# Nanobody design against a Tylenchomorpha fibronectin type I domain protein

The target is the abnormal cell migration protein 18-like fibronectin type I domain-containing protein from Tylenchomorpha.

Target sequence: MESKIKTILTLITLFALIANIYGQGVCVHQGKEYRNGEEWTYRSFIMRCDVHHNYWQTKVVACVSLMGDRIPVGGQKSDRHGLWKCIQDPSGNTRLVQE

Starting nanobody, numbered sequentially along the chain: QVQLVESGGGLVQPGGSLRLSCAASGSTFSLYSMGWYRQAPGKQRELVAHISSSGKTYYADSVKGRFTISRDNAKNTVYLQMNSLKPEDTAVYYCNEKDYIFRPGPDGNPGGEDSWGQGTQVTVSS

Here is the predicted structure of the unmutated complex.
Amino acid sequence: MESKIKTILTLITLFALIANIYGQGVCVHQGKEYRNGEEWTYRSFIMRCDVHHNYWQTKVVACVSLMGDRIPVGGQKSDRHGLWKCIQDPSGNTRLVQE
Amino acid sequence: QVQLVESGGGLVQPGGSLRLSCAASGSTFSLYSMGWYRQAPGKQRELVAHISSSGKTYYADSVKGRFTISRDNAKNTVYLQMNSLKPEDTAVYYCNEKDYIFRPGPDGNPGGEDSWGQGTQVTVSS
Repeated sequence: MESKIKTILTLITLFALIANIYGQGVCVHQGKEYRNGEEWTYRSFIMRCDVHHNYWQTKVVACVSLMGDRIPVGGQKSDRHGLWKCIQDPSGNTRLVQE
Repeated sequence: QVQLVESGGGLVQPGGSLRLSCAASGSTFSLYSMGWYRQAPGKQRELVAHISSSGKTYYADSVKGRFTISRDNAKNTVYLQMNSLKPEDTAVYYCNEKDYIFRPGPDGNPGGEDSWGQGTQVTVSS
């Protein structure tokens, strides 16, 4: 009787933890949590956390040039190293291009 | 999807030369910018040189005039010609494109492994 109750409580607790993770409204990248709208840098890309009603998703919103300039997706900027473009295709693949 | 293998390192005396190669597999090589990086013991990895898909180049100040980056798209290969080598050039050298292309996975995080190859050791000593 008591061991079955402990097993049931353990399963309920585990299910609640799993459901809480999916319902917390944070993104997770490399073990770190980010709130909705929070940005961070990964290599030459600026990521943003987008939280929706029942899921979260990250996306690239900008590139970072060699000089450290933020270049929004679809944008470009010139510096002493040339023209930098941040190009994103429909599948979300994002390229930092120097012309 | 693109696999990169570094080669051409070795032991050389100061003032010597080495040519490193970065061989890529994959059909999209000509679309990518490529960087050469190095990491000496106890130091952070640093960008040494890069070449864009259009052939534009960049060199760190510490290697300008001594190193030349080039590419051969027919061979899917990027080269680093290192001349006038100094003991401070001693490091493991890596090539990588991941500063220039982001490929998302299902959750939008980077797809695939965020890793470096084995690199190629360059040792400059008398």

Every structure and outcome here is a computed prediction, and none has been measured.

## p.Gly108Tyr

The first candidate replaces Gly108 in the binder's CDR3, whose backbone hydrogen-bonds to target Thr58. The replacement is predicted to be a large loss for binding. No reliable pose emerges, so there are no new contacts to read. The loop probably needs either glycine's backbone freedom or its small size here, and the starting design remains the current lead.

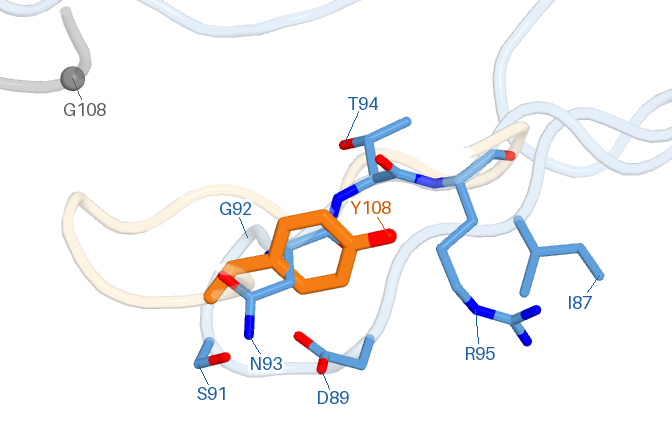
The p.Gly108Tyr variant laid onto the earlier pose near target Ser91 to Arg95, with the old side chain gray, the new one orange and target residues blue. Dashes in these pictures mark polar contacts in a single prediction; the text counts only contacts that most of the models share.

## p.Asp99Ser/p.Phe102Tyr

In CDR3, Asp99 makes a salt bridge to target Arg43 and a backbone hydrogen bond to Ser44. Binder Phe102 sits against target Tyr42, Phe45, Met47 and Val60. Compared with the current lead, this variant is expected to bind far more weakly, and it has no convincing pose. Losing the charge could be responsible, as could pushing a hydroxyl into a hydrophobic patch; the pair cannot tell us which.

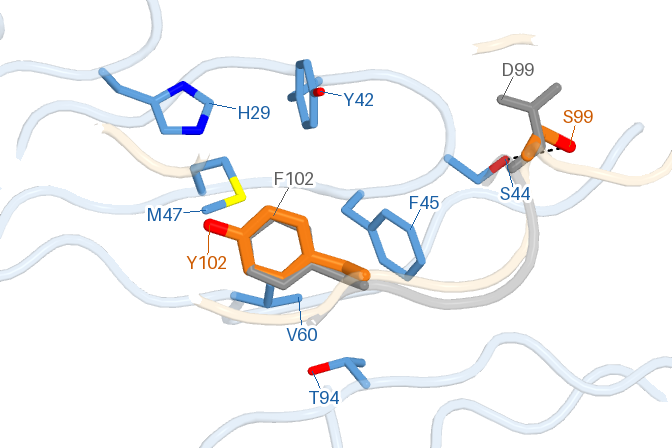
The p.Asp99Ser/p.Phe102Tyr replacements, with target Tyr42, Ser44, Phe45, Met47 and Val60.

## p.Asn96Asp/p.Pro106Ser

These two CDR3 residues make only glancing contact, Asn96 with target Arg43 and Pro106 with target Gln57. The variant's modelled grip is tighter than before, and it becomes the current lead.

Asp96 forms a salt bridge with Arg43, while Ser106 still only grazes Gln57. Binder Trp116 now leans on that arginine too, and binder Lys98 brings a like charge near it. A carboxylate should suit such a positive neighbourhood, though this candidate alone cannot divide the credit.

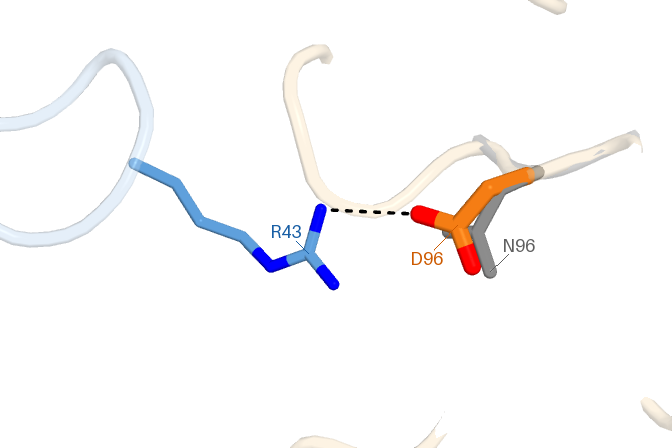
The p.Asn96Asp replacement beside target Arg43.

## p.Asp96Gln/p.Asp99Trp

Both of these CDR3 aspartates form salt bridges with target Arg43, and Asp99 also hydrogen-bonds to target Ser44. Predicted binding after the replacements is far worse than that of the current lead. The variant finds no dependable pose. It has given up two negative charges at the arginine and put a bulky indole at a polar contact, and either could plausibly do the damage.

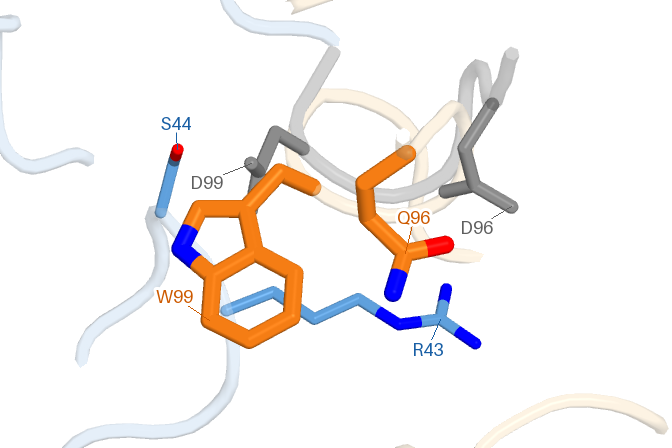
The p.Asp96Gln/p.Asp99Trp replacements, with target Arg43 and Ser44.

## p.Lys56His/p.Ile101Phe

Lys56 in CDR2 lies along target Gln98 and Glu99 and hydrogen-bonds to the Glu99 backbone, while Ile101 in CDR3 rests on target Arg95. The computed verdict on binding is a large loss. His56 just brushes Gln98, whereas Phe101 keeps Arg95 and adds target Asn93. Histidine may lack the reach and charge that suit the target's acidic C-terminus, but the larger ring at 101 could also be at fault.

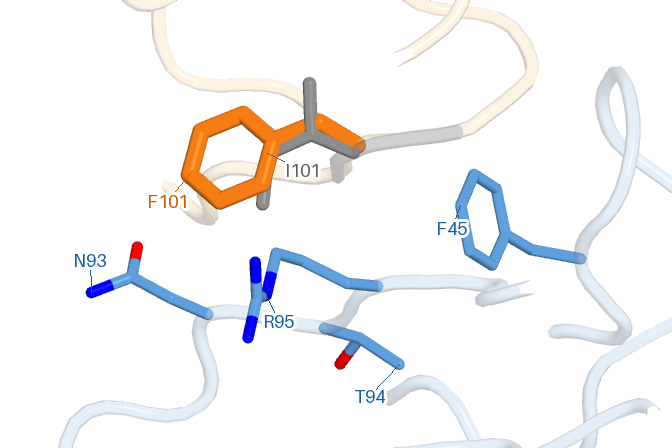
The p.Ile101Phe replacement among target Phe45, Asn93, Thr94 and Arg95.

## p.Asp114Glu

Asp114, late in CDR3, packs against and hydrogen-bonds to target Tyr42, and makes a salt bridge with Arg43. Lengthening it to glutamate is a predicted gain for binding, and this variant takes over as the current lead, retaining Asp96 and Ser106.

Glu114 stays against Tyr42 but trades the old polar contacts for hydrogen bonds to target His29 and Gln30. The extra methylene apparently lets it reach a second part of the surface, which may be affordable because binder Asp96 already pairs with Arg43.

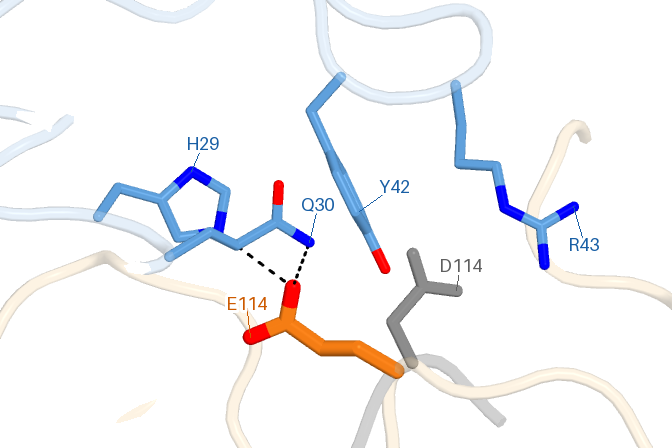
The p.Asp114Glu replacement, with target His29, Gln30, Tyr42 and Arg43.

## p.Asp107Tyr

Asp107 in CDR3 lies against target Trp56 and ties its backbone to target Thr58. Set beside the current lead, the tyrosine variant is predicted to bind much more weakly. Tyr107 moves to target Tyr55, binder Pro110 takes up contacts with Trp56 and Thr58, and binder Asp99 loses hydrogen bonds to target Ser44. The large ring seems to shift the loop's register along the target strand.

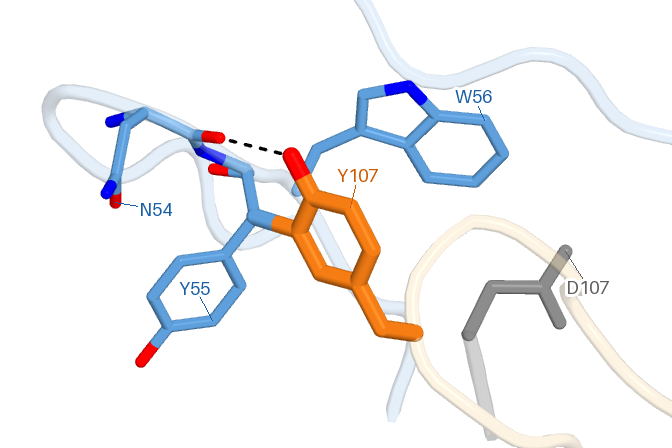
The p.Asp107Tyr replacement near target Asn54, Tyr55 and Trp56.

## p.Pro104His

Pro104 in CDR3 covers target Gly92 and Asn93. With histidine here, the computed grip is about as tight as before, so the current lead stands. His104 touches target Val60 and Asn93 and hydrogen-bonds to Thr94, while binder Tyr32 comes off target Arg95. Gains and losses may cancel, and proline is evidently not the only residue that fits.

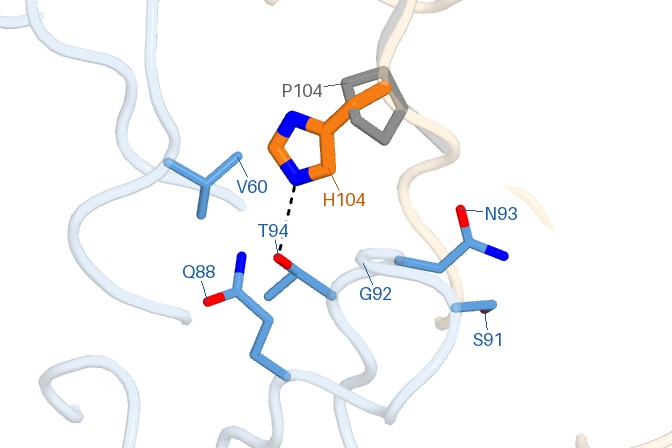
The p.Pro104His replacement, with target Val60, Gly92, Asn93 and Thr94.

## p.Asp96Asn

This candidate returns CDR3 Asp96, the salt-bridge partner of target Arg43, to its original asparagine, keeping Ser106 and Glu114. Modelled binding falls far below that of the current lead. Asn96 holds no lasting contact with the target, and binder Lys56 loses its hydrogen bond to target Glu99. Since the two side chains are nearly the same size, the charge is very likely what matters. This also points to Asp96 as a source of the earlier paired gain.

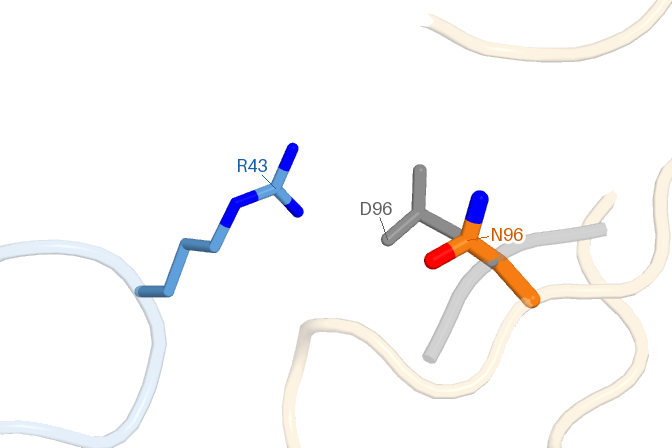
The p.Asp96Asn replacement beside target Arg43.

## p.Tyr58Gly/p.Phe102Leu

Tyr58 in CDR2 packs against target Leu66 and His81, and Phe102 in CDR3 occupies the patch of target Tyr42, Phe45, Met47 and Val60. For binding, the prediction is a loss. Gly58 makes no stable contact. Leu102 keeps its backbone bond to target Thr94 and most of the patch, but misses Val60. Both replacements shrink a packing side chain, so either may contribute.

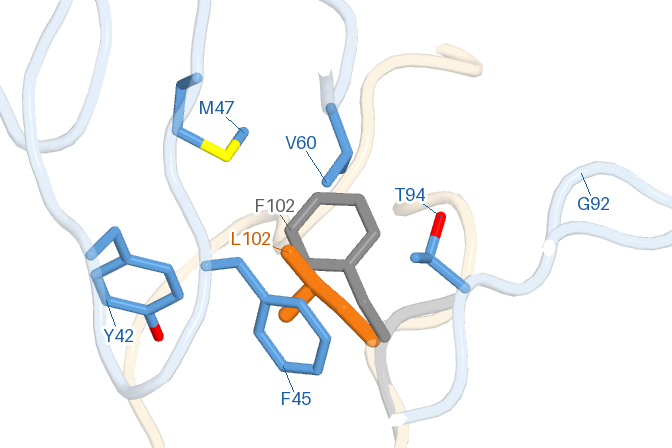
The p.Phe102Leu replacement among target Tyr42, Phe45, Met47, Val60 and Thr94.

## p.Pro110Gln

Pro110 in CDR3 nestles against target His29 and Tyr42. Replacing it with glutamine is expected to cost binding. Gln110 only skims target His29, Trp56 and Thr58. Binder Gly112 gains backbone hydrogen bonds, but binder Asp107 loses its Trp56 packing and its backbone pairing with Thr58. The proline ring probably serves both as a compact packing surface and as a brace for the loop.

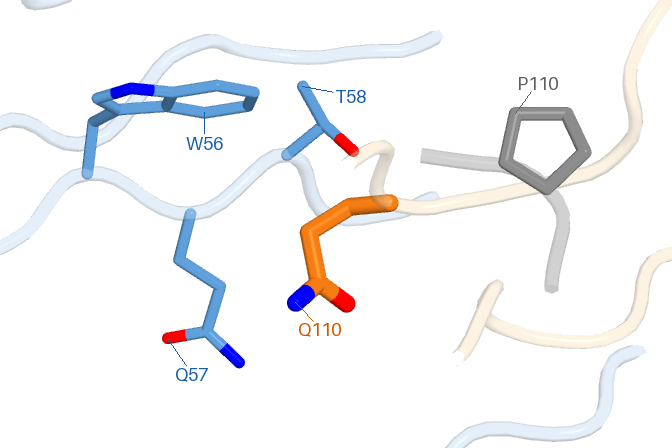
The p.Pro110Gln replacement near target Trp56, Gln57 and Thr58, with the old binder laid onto the new pose.

## p.Tyr58Trp/p.Lys98Pro

Tyr58 supplies the CDR2 contact with target Leu66 and His81, while Lys98 in CDR3 lies against target Arg43 despite their like charges. Relative to the current lead, the variant's predicted binding is much weaker. Trp58 has no consistent contact, and Pro98 hardly reaches target Arg43 and Phe45. Any relief from repulsion seems outweighed, perhaps by a poorly fitting indole or by proline distorting the backbone beside binder Asp99, which loses a hydrogen bond to target Ser44.

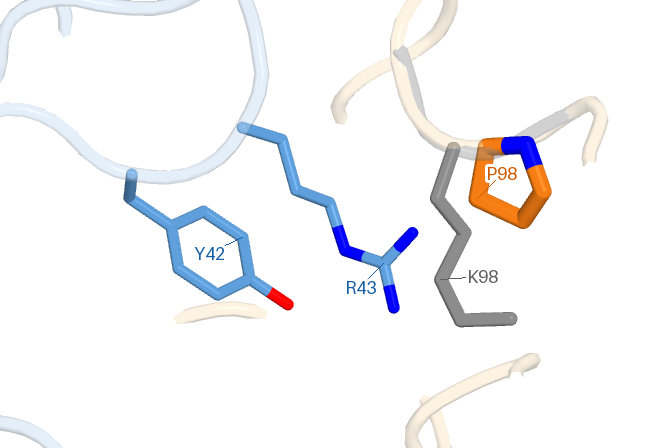
The p.Lys98Pro replacement, with target Tyr42 and Arg43.

## p.Ser52Thr

Ser52 in CDR2 is only just in contact with target Gln98. The threonine variant's predicted hold is looser than before. Thr52 does pack against Gln98, but over in CDR3, Asp99 loses its contact with target Arg43 and hydrogen bonds to Ser44. The added methyl may nudge the whole binder, although the local contacts do not explain the result.

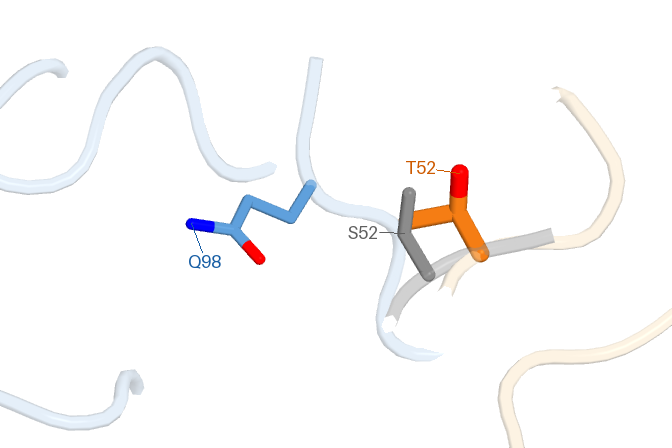
The p.Ser52Thr replacement beside target Gln98.

## p.Pro104Gly/p.Ser106Leu

In CDR3, Pro104 rests on target Gly92 and Asn93, and Ser106 grazes target Gln57. Computed binding after these replacements is much poorer than the current lead's. Gly104 makes a backbone hydrogen bond to Asn93, Leu106 brushes several residues without settling on any, and binder Asp107 loses its backbone pairing with target Thr58. Extra flexibility at 104 or bulk at 106 could be unsettling the loop.

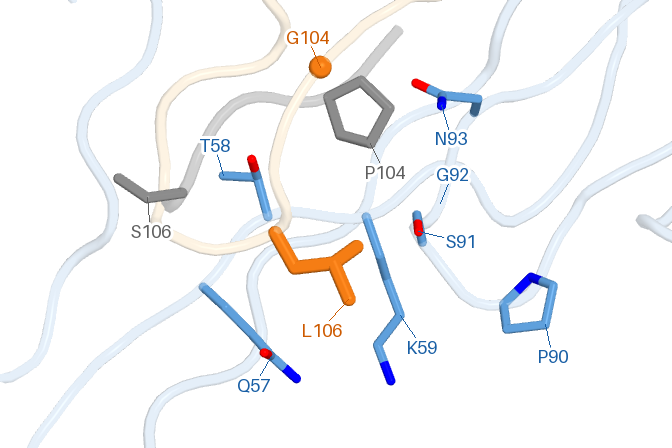
The p.Pro104Gly/p.Ser106Leu replacements, with target Gln57 to Lys59 and Pro90 to Asn93.

## p.Ile101Ser

Ile101 packs on target Arg95 and sits between binder Tyr100 and Phe102, whose backbones pair with target Leu96 and Thr94. The prediction for serine is a large loss of binding. The pose shifts, and Ser101 takes on the Phe45 contact and Thr94 backbone bond characteristic of Phe102. This suggests that isoleucine, a branched residue comfortable in strands, helps hold the segment in register.

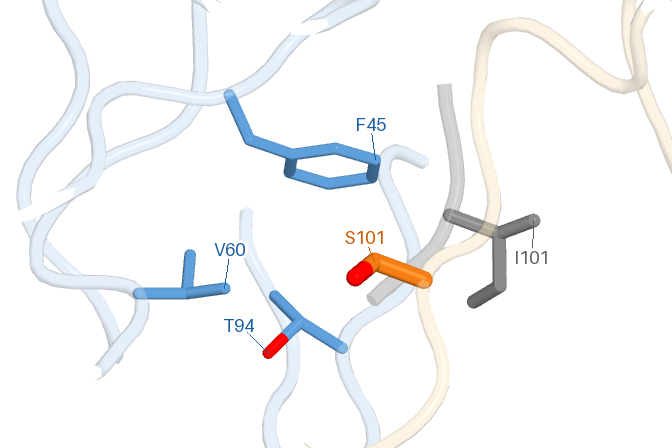
The p.Ile101Ser replacement near target Phe45, Val60 and Thr94, with the old binder laid onto the new pose.

## p.Lys56Tyr/p.Pro110Leu

Lys56 in CDR2 contacts target Gln98 and Glu99, and Pro110 in CDR3 contacts target His29 and Tyr42. Together the replacements are modelled as a heavy loss for binding. Tyr56 keeps the packing but not the hydrogen bond to Glu99, and Leu110 scarcely meets His29. Binder Asp107 slips from target Trp56, as it does with Gln110. That fits a need for proline, though the lysine's loss may add to the effect.

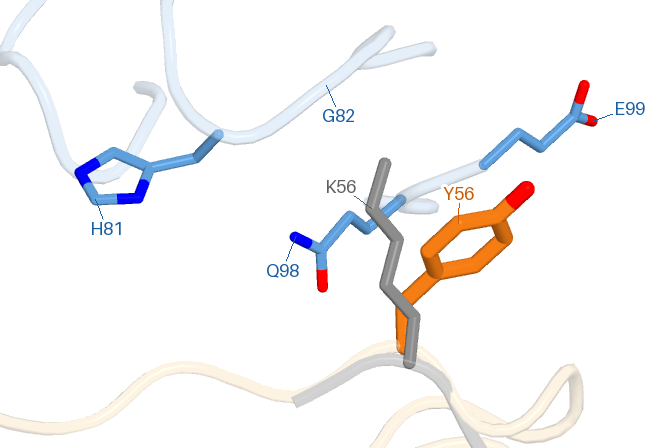
The p.Lys56Tyr replacement, with target His81, Gly82, Gln98 and Glu99.

## p.Tyr58His/p.Glu114Leu

Tyr58 in CDR2 spans target Leu66 and His81, while Glu114 in CDR3 hydrogen-bonds to target His29 and Gln30 and lies against Tyr42. Against the current lead, this variant is predicted to bind far less well. His58 retains only Leu66, Leu114 has no persistent contact, and binder Asp96 loses its salt bridge to target Arg43. Leucine cannot supply glutamate's hydrogen bonds, a likely cost, but the smaller ring at 58 may share the blame.

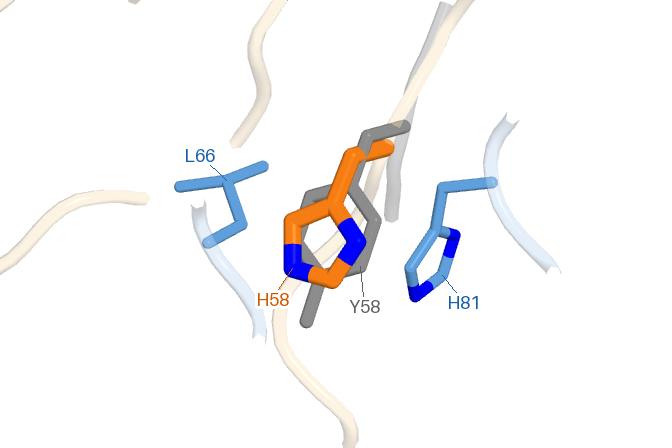
The p.Tyr58His replacement, with target Leu66 and His81.

## What this target wants from a binder

The best design overall is p.Asn96Asp/p.Pro106Ser/p.Asp114Glu. It has a confidently modelled interface and is predicted to bind far better than the starting nanobody.

Final sequence: QVQLVESGGGLVQPGGSLRLSCAASGSTFSLYSMGWYRQAPGKQRELVAHISSSGKTYYADSVKGRFTISRDNAKNTVYLQMNSLKPEDTAVYYCDEKDYIFRPGSDGNPGGEESWGQGTQVTVSS

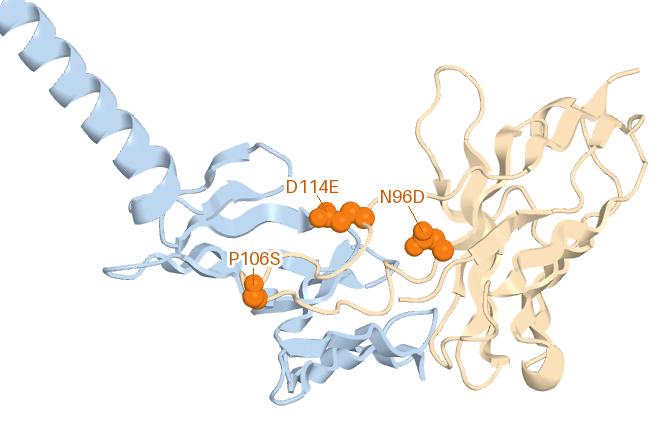
The final complex, with the target pale blue, the binder pale orange and side chains that differ from the start as orange spheres.

The predictions favor an interface carried mainly by CDR3, with acidic side chains at two well-supported positions: Asp96 to pair with target Arg43, and Glu114 to reach target His29 and Gln30. Binder Asp99, against target Arg43 and Ser44, and Phe102, in the hydrophobic patch of target Tyr42, Phe45, Met47 and Val60, also look worth keeping, though neither is replaced on its own.

They also favor preserving the loop's shape. Binder residues 100 to 102 pair with the target strand at Thr94 and Leu96, with branched, hydrophobic Ile101 in the middle. Binder Asp107, Gly108 and Asn109 hold target Thr58, with compact Pro110 alongside. Position 104 accepts proline or histidine, and the separate value of Ser106 is unknown.

In CDR2, the modelled preference is for small Ser52 and, on the weaker evidence of paired replacements, long, positive Lys56 by target Glu99 and aromatic Tyr58 across target Leu66 and His81.

The changes to avoid, on these predictions, are neutralizing Asp96, putting tyrosine at 107 or 108, shrinking Ile101 to serine and giving up Pro110. A new local contact is no assurance of better predicted binding when the loop loses its hold elsewhere.